The target was a DUF6894 domain-containing protein from Hyphomicrobiales.

Target sequence: MTHYFIDTFDGMLDVRDGIGAEFASYDRACAEARRAVRDMIRDYTDDGGSRPISVSVRNRDGKTVYALRLDLSESFDRDD

Starting nanobody binder, numbered sequentially along the chain: QVQLQESGGGLVQAGGSLRLSCAASGYSFRILNWGWYRQAPGKEREFVAAILFFGSTLYADSVKGRFTISRDNAKNTVYLQMNSLKPEDTAVYYCAASRDLSGPPDYWGQGTQVTVSS

Co-folded model of the target and the binder:
């Protein structure tokens, strides 16, 4: 078990994980962070524009050891 | 704005159970850290329990094994199941949300009274 911290940004708020959690491995912590991005997409509002969502994993030394950023963009060609 | 409303408080006999609810509105319910705090008459507000985005939970030593925090993302609601209640659990219970649990909560509810009679 290894202790990691997972910070998130859902396009509206930054949430810093000051507590962390025990994970079976680095790969398990990254998988949980990746799932977090998928879950945040589910909550994403359709109010327009491009908004990044992101997650990062920090180790006990405060070093970021994994990061994932997703950017949404839309393109319109109006049909009158 | 994140807004919080507690419910479920009341009067209960020692050894009994109550379930508190915290209905949340606004942004970022899924990623915020959610917690319960309590304040007994004449005492400082104290931490009771917290639940993080990934399901990790924290409990004050005085409530471990008796209280369970949980959440329902579909209903934007946080719960505190309180079992084996003792007179010393009597307090106003507050729901709170934090962007960083290492500091004070960013958002607070109005509180709900829990009274445990002997």

All structures here were modeled rather than measured, so every effect on binding is a prediction.

The binder bearing Y27F was predicted to hold the target less well than the starting design, which remained the incumbent. Y27, in CDR1, had rested against target M12, and with phenylalanine there the complex could not be modeled reliably. The mutation removed only a hydroxyl that had no identified partner, so the contacts did not explain the loss.

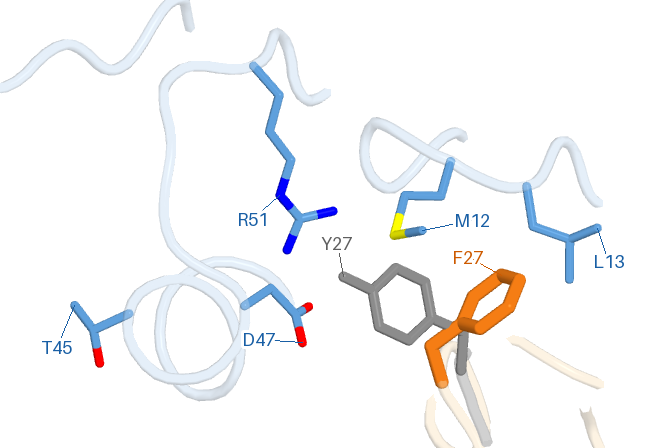
Y27F near target M12 and L13, with the old side chain in gray, the new one in orange and target residues in blue. Dashes in these pictures mark polar contacts in a single prediction; a bond that most other predictions lack is treated as absent in the text.

Incorporating R99W was predicted to reduce affinity sharply, and no dependable binding mode emerged. R99, in CDR3, had formed a backbone-to-backbone hydrogen bond with target R16. Tryptophan has the same backbone groups, so the likelier problem was replacing a flexible, positive side chain with a bulky ring beside an acidic loop.

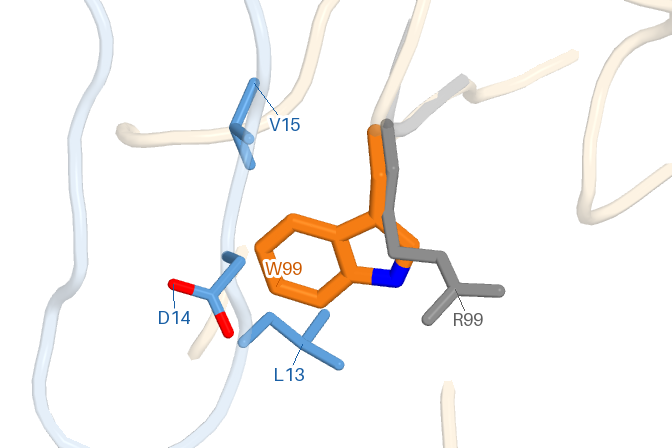
R99W, overlaid on the earlier pose, near target L13, D14 and V15.

R30L/F54L/L101N seemed to enhance modeled affinity, and this design became the incumbent. In CDR1, L30 gave up the arginine's salt bridge to target D43 but also removed a positive charge near target R42, and lay against target D39 and R42. In CDR2, L54 kept the contacts with target I6 and E32 but lost A36.

In CDR3, L101 had only touched target I19. N101 kept that contact and hydrogen-bonded to target D17 and the backbones of R16, G18 and I19, suggesting that an amide suited this loop. Binder N73 and N76 also gained hydrogen bonds to target R42, and binder S102 met target G18. No mutation could be credited individually.

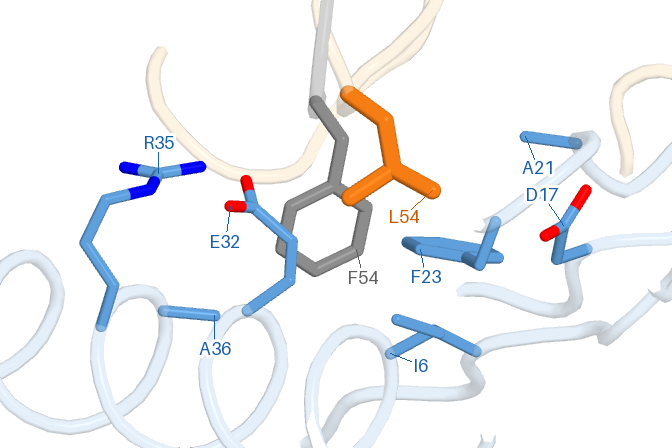
F54L near target I6, E32 and A36.

The predicted effect of S28W/L52F/S102T on binding, judged against the incumbent, was a large reduction. S28, in CDR1, had hydrogen-bonded to target D10 and touched L13, whereas W28 only grazed D10. F52 in CDR2 and T102 in CDR3 kept their respective contacts with target I19 and G18, but binder L30, N73 and N76 all lost target R42. Losing the small hydrogen-bonding serine at position 28 was a plausible cause, though it was not isolated.

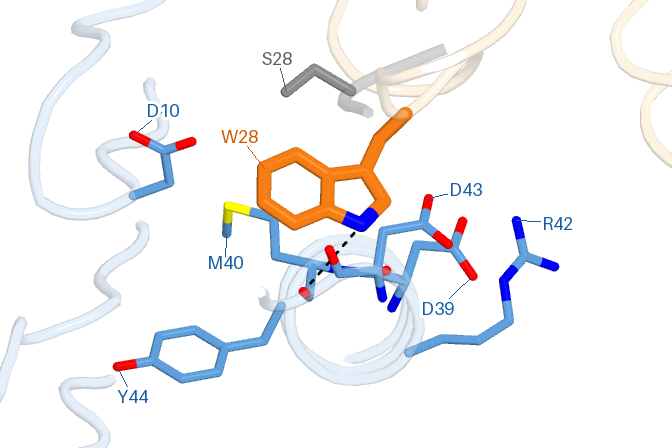
S28W near target D10, D39 and M40, with the old binder overlaid on the new pose.

The binder bearing L32F was expected to bind far more weakly than the incumbent. L32, in CDR1, had made a hydrophobic contact with target L13, and the mutant could not be placed with confidence. Phenylalanine is also hydrophobic, so its larger, rigid ring was probably a poor fit.

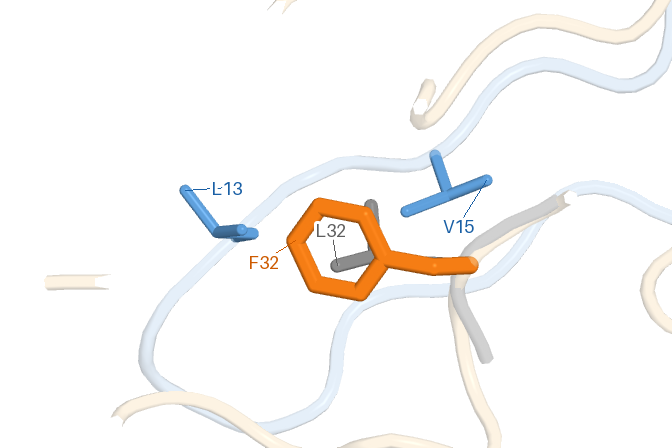
L32F, overlaid on the earlier pose, near target L13 and V15.

Incorporating L32P/F53Q/L54I was predicted to cut affinity heavily and left the pose uncertain. Binder L32 had contacted target L13, binder F53 had covered target I6, T8 and A36, and binder L54 had met target I6 and E32. Proline constrains the backbone, glutamine put a polar group on a largely nonpolar patch, and isoleucine branches closer to the backbone than leucine. Any of these could have contributed.

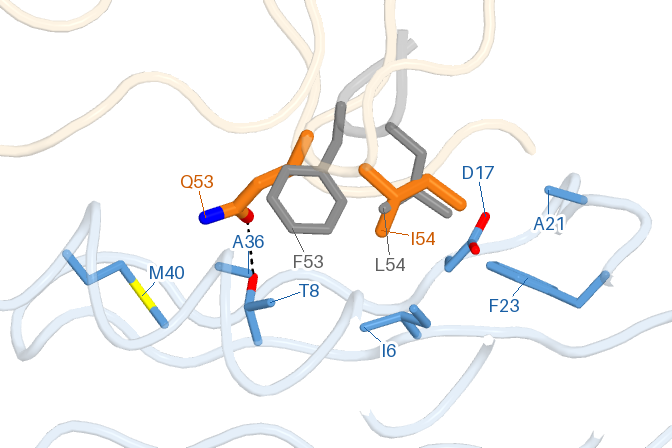
L54I and F53Q near target I6, T8 and A36.

L54N seemed to diminish computed affinity greatly, with no trustworthy complex to inspect. Leucine had lain against target I6, on a strand, and E32, on a helix. Asparagine is similar in size but polar. Since phenylalanine had also been accommodated here, the site appeared to need a hydrophobic side chain.

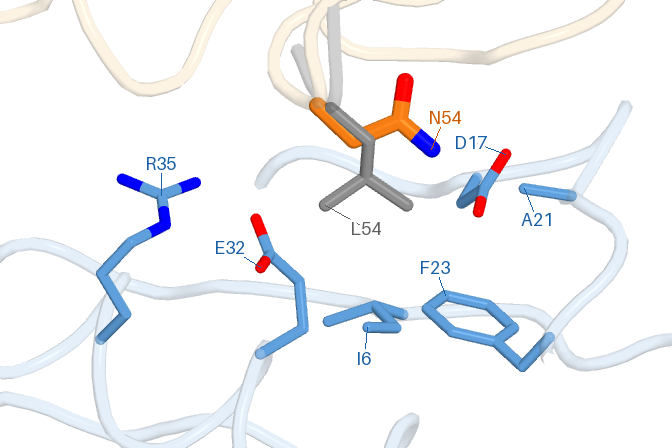
L54N, overlaid on the earlier pose, near target I6, F23 and E32.

The modeled effect of Y27R/I31V/L32I was a large reduction in binding, and the pose was unresolved. All three positions were in CDR1. In the incumbent, Y27 contacted target M12 and L13, I31 sat among target T8, D10, V15 and M40, and L32 touched target L13. Adding a charge, shortening one side chain and reshaping another may together have spoiled this mostly hydrophobic packing.

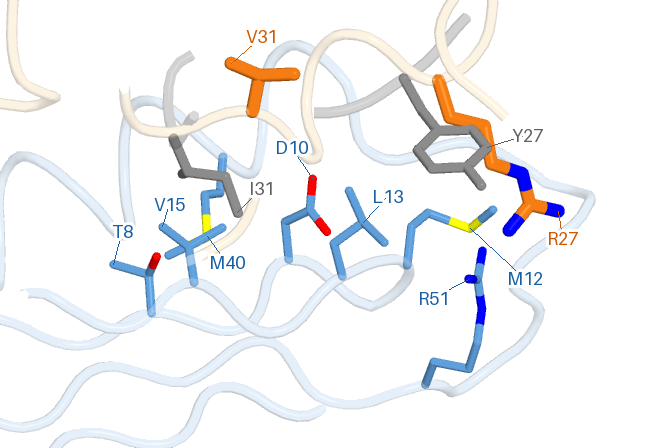
I31V and Y27R, overlaid on the earlier pose, near target T8, M12, L13 and V15.

The binder bearing L30H/N33I/Y107R was predicted to stick much less well than the incumbent. Binder L30 had lain against target D39 and R42, while N33 in CDR1 and Y107 in CDR3 had only brushed target V15 and L13, respectively. The mutant gave no credible pose, so the loss could not be traced to any one mutation.

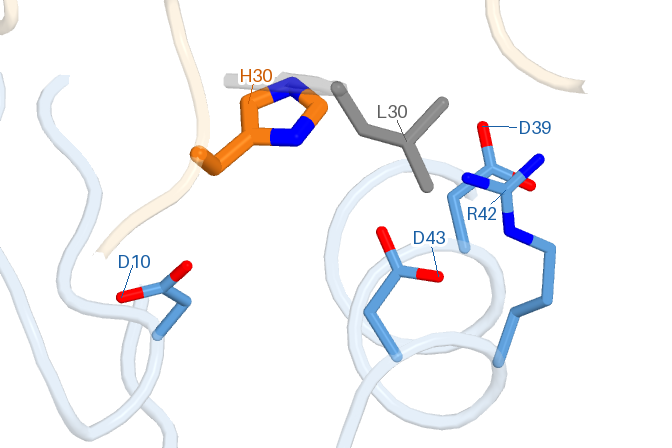
L30H, overlaid on the earlier pose, near target D39, R42 and D43.

Incorporating S28N/L54R/S102K was expected to reduce affinity severely, and the binder could not be positioned reliably. The mutations altered the serine bonded to target D10, the leucine against target I6 and E32, and the serine beside target G18. Added positive charge did not evidently help on this acidic target. Arginine at position 54 was a reasonable suspect, given the result with asparagine there.

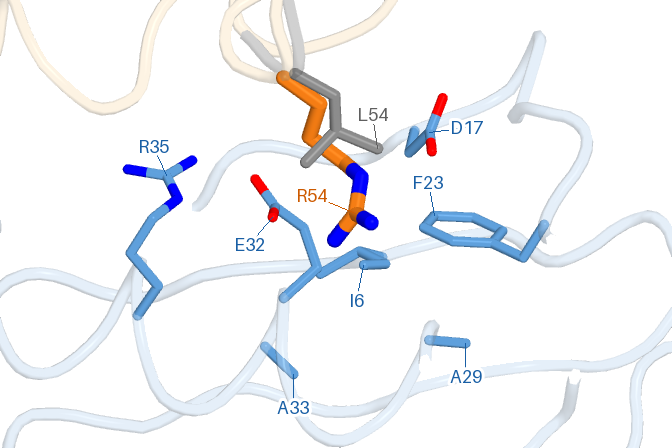
L54R, overlaid on the earlier pose, near target I6, D17 and E32.

L52N seemed to enhance predicted affinity and was carried forward into a new incumbent. L52, in CDR2, had contacted only target I19. N52 retained that contact and added hydrogen bonds to target D17 and the backbone of G20. The amide probably satisfied polar groups that leucine could not.

Elsewhere, binder N33 bonded to the backbone of target R16, binder L30 reached target M40, and binder L54 reached target A21. Binder L30, N73 and N76 lost target R42, so those contacts appeared dispensable.

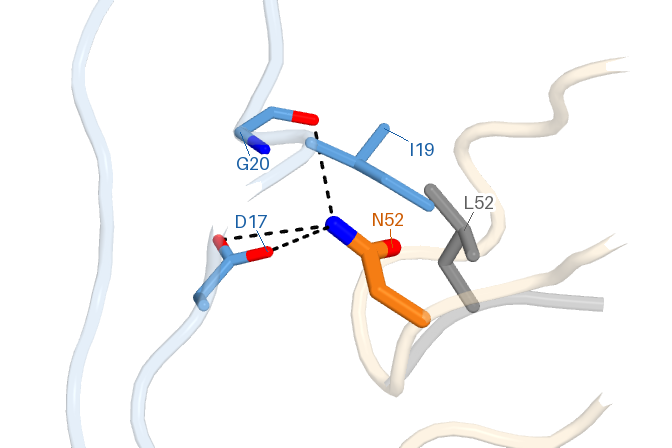
L52N near target D17, I19 and G20.

The computed effect of L32V, judged against the new incumbent, was a reduction in binding. Leucine had sat firmly against target L13, while the shorter valine only skimmed L13 and V15. Taken with L32F, this suggested that the site needed leucine's reach without the bulk of a ring.

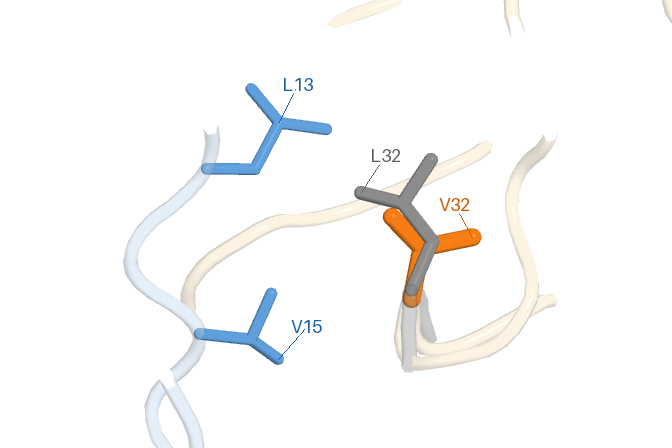
L32V near target L13 and V15.

The binder bearing S28Y/S56L/D100N was predicted to bind much worse than the incumbent. Y28 spread across target D10, M12 and L13 but lacked the serine's hydrogen bond to D10. In CDR2, L56 traded a hydrogen bond to the backbone of target G20 for contact with A21. In CDR3, N100 stayed against target R16 without the aspartate's complementary charge.

Binder Y27, N52 and L54 also lost packing against target L13, D17 and A21, respectively. The new nonpolar contacts apparently did not repay these losses, though the three mutations could not be separated.

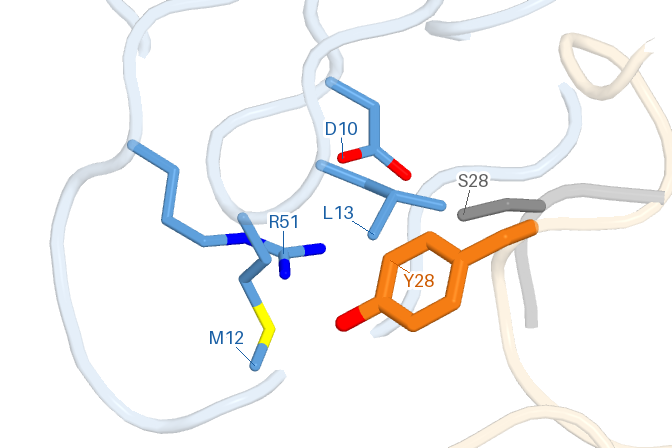
S28Y near target D10, M12 and L13.

L54F, which restored the starting residue, was predicted to leave affinity about the same, and the incumbent kept its leucine. F54 retained the contacts with target I6, G20, A21 and E32 and added F23. However, binder N52 lost its contact with target I19 and its bond to the G20 backbone, perhaps offsetting the gain. This hinted that F54L had not driven the earlier triple mutant's improvement, although the background had since changed.

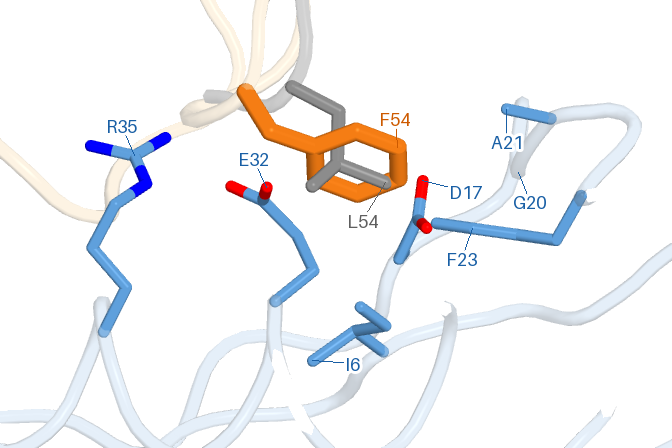
L54F near target I6, A21, F23 and E32.

Y27P/A50R/N52S seemed to diminish modeled affinity. P27 kept target M12 but lost L13, and R50, in CDR2, settled against target I19, which alanine had scarcely reached. S52 made no consistent target contact, probably being too short to reproduce the asparagine's hydrogen bonds. Binder N33, L54 and S56 also lost interactions with target R16, A21 and G20, respectively. Binder N101 regained bonds to target R16 and D17, but that apparently did not compensate.

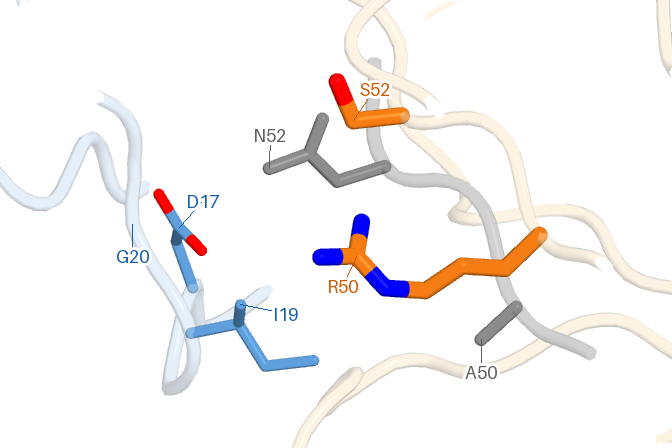
N52S and A50R near target D17, I19 and G20.

The predicted effect of N33I alone was an improvement in binding, and it became the incumbent. N33 had hydrogen-bonded to the backbone of target R16. I33 instead nestled against target V15, and binder Y107 gained contact with target L13. Extending the hydrophobic patch seemed to be worth more than that bond. The loss with L30H/N33I/Y107R therefore probably came from the other mutations or from the earlier background, which lacked N52.

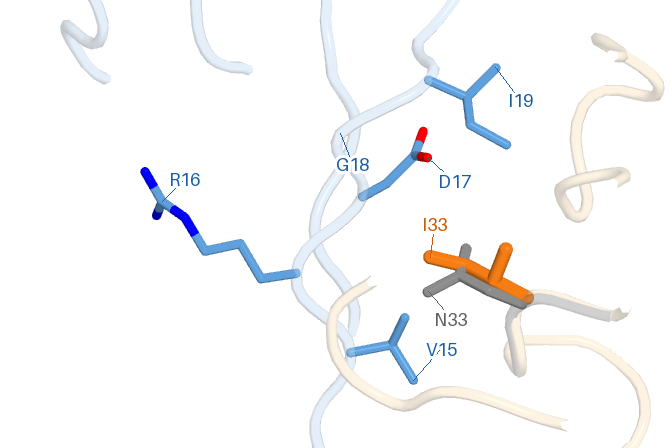
N33I near target V15, R16 and D17.

The best design overall carried R30L/N33I/L52N/F54L/L101N. It had a confidently modeled interface and was predicted to bind far better than the start.

Final sequence: QVQLQESGGGLVQAGGSLRLSCAASGYSFLILIWGWYRQAPGKEREFVAAINFLGSTLYADSVKGRFTISRDNAKNTVYLQMNSLKPEDTAVYYCAASRDNSGPPDYWGQGTQVTVSS

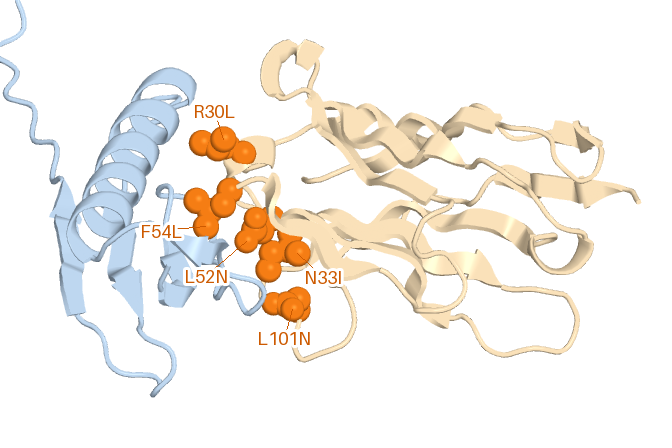
The final complex, with the target in pale blue, the binder in pale orange and the side chains that differ from the start as orange spheres.

Overall, the predictions favored close hydrophobic packing by CDR1, with binder Y27, L32 and I33 against target M12, L13 and V15. Binder L30 and I31 extended this surface to target M40, and Y107 added to the cover on target L13. In CDR2, binder F53 and a leucine or phenylalanine at position 54 covered the patch around target I6, between strand and helix.

The polar groups of the target's loops were best met by small hydrogen-bonding side chains. These were binder S28 at target D10, N52 at D17 and the G20 backbone, S56 at the same backbone, and N101 at the G18 backbone. The models also favored keeping binder R99, which in the final design formed a salt bridge with target D14 and a backbone bond with R16. Among the gains, only L52N and N33I were isolated as single mutations.

The predictions argued against phenylalanine at binder position 27, a larger or smaller residue at 32, a polar residue at 54 and tryptophan at 99. Bulky replacements for S28 or S56 and a shorter residue at 52 were also disfavored, though only in combination with other mutations.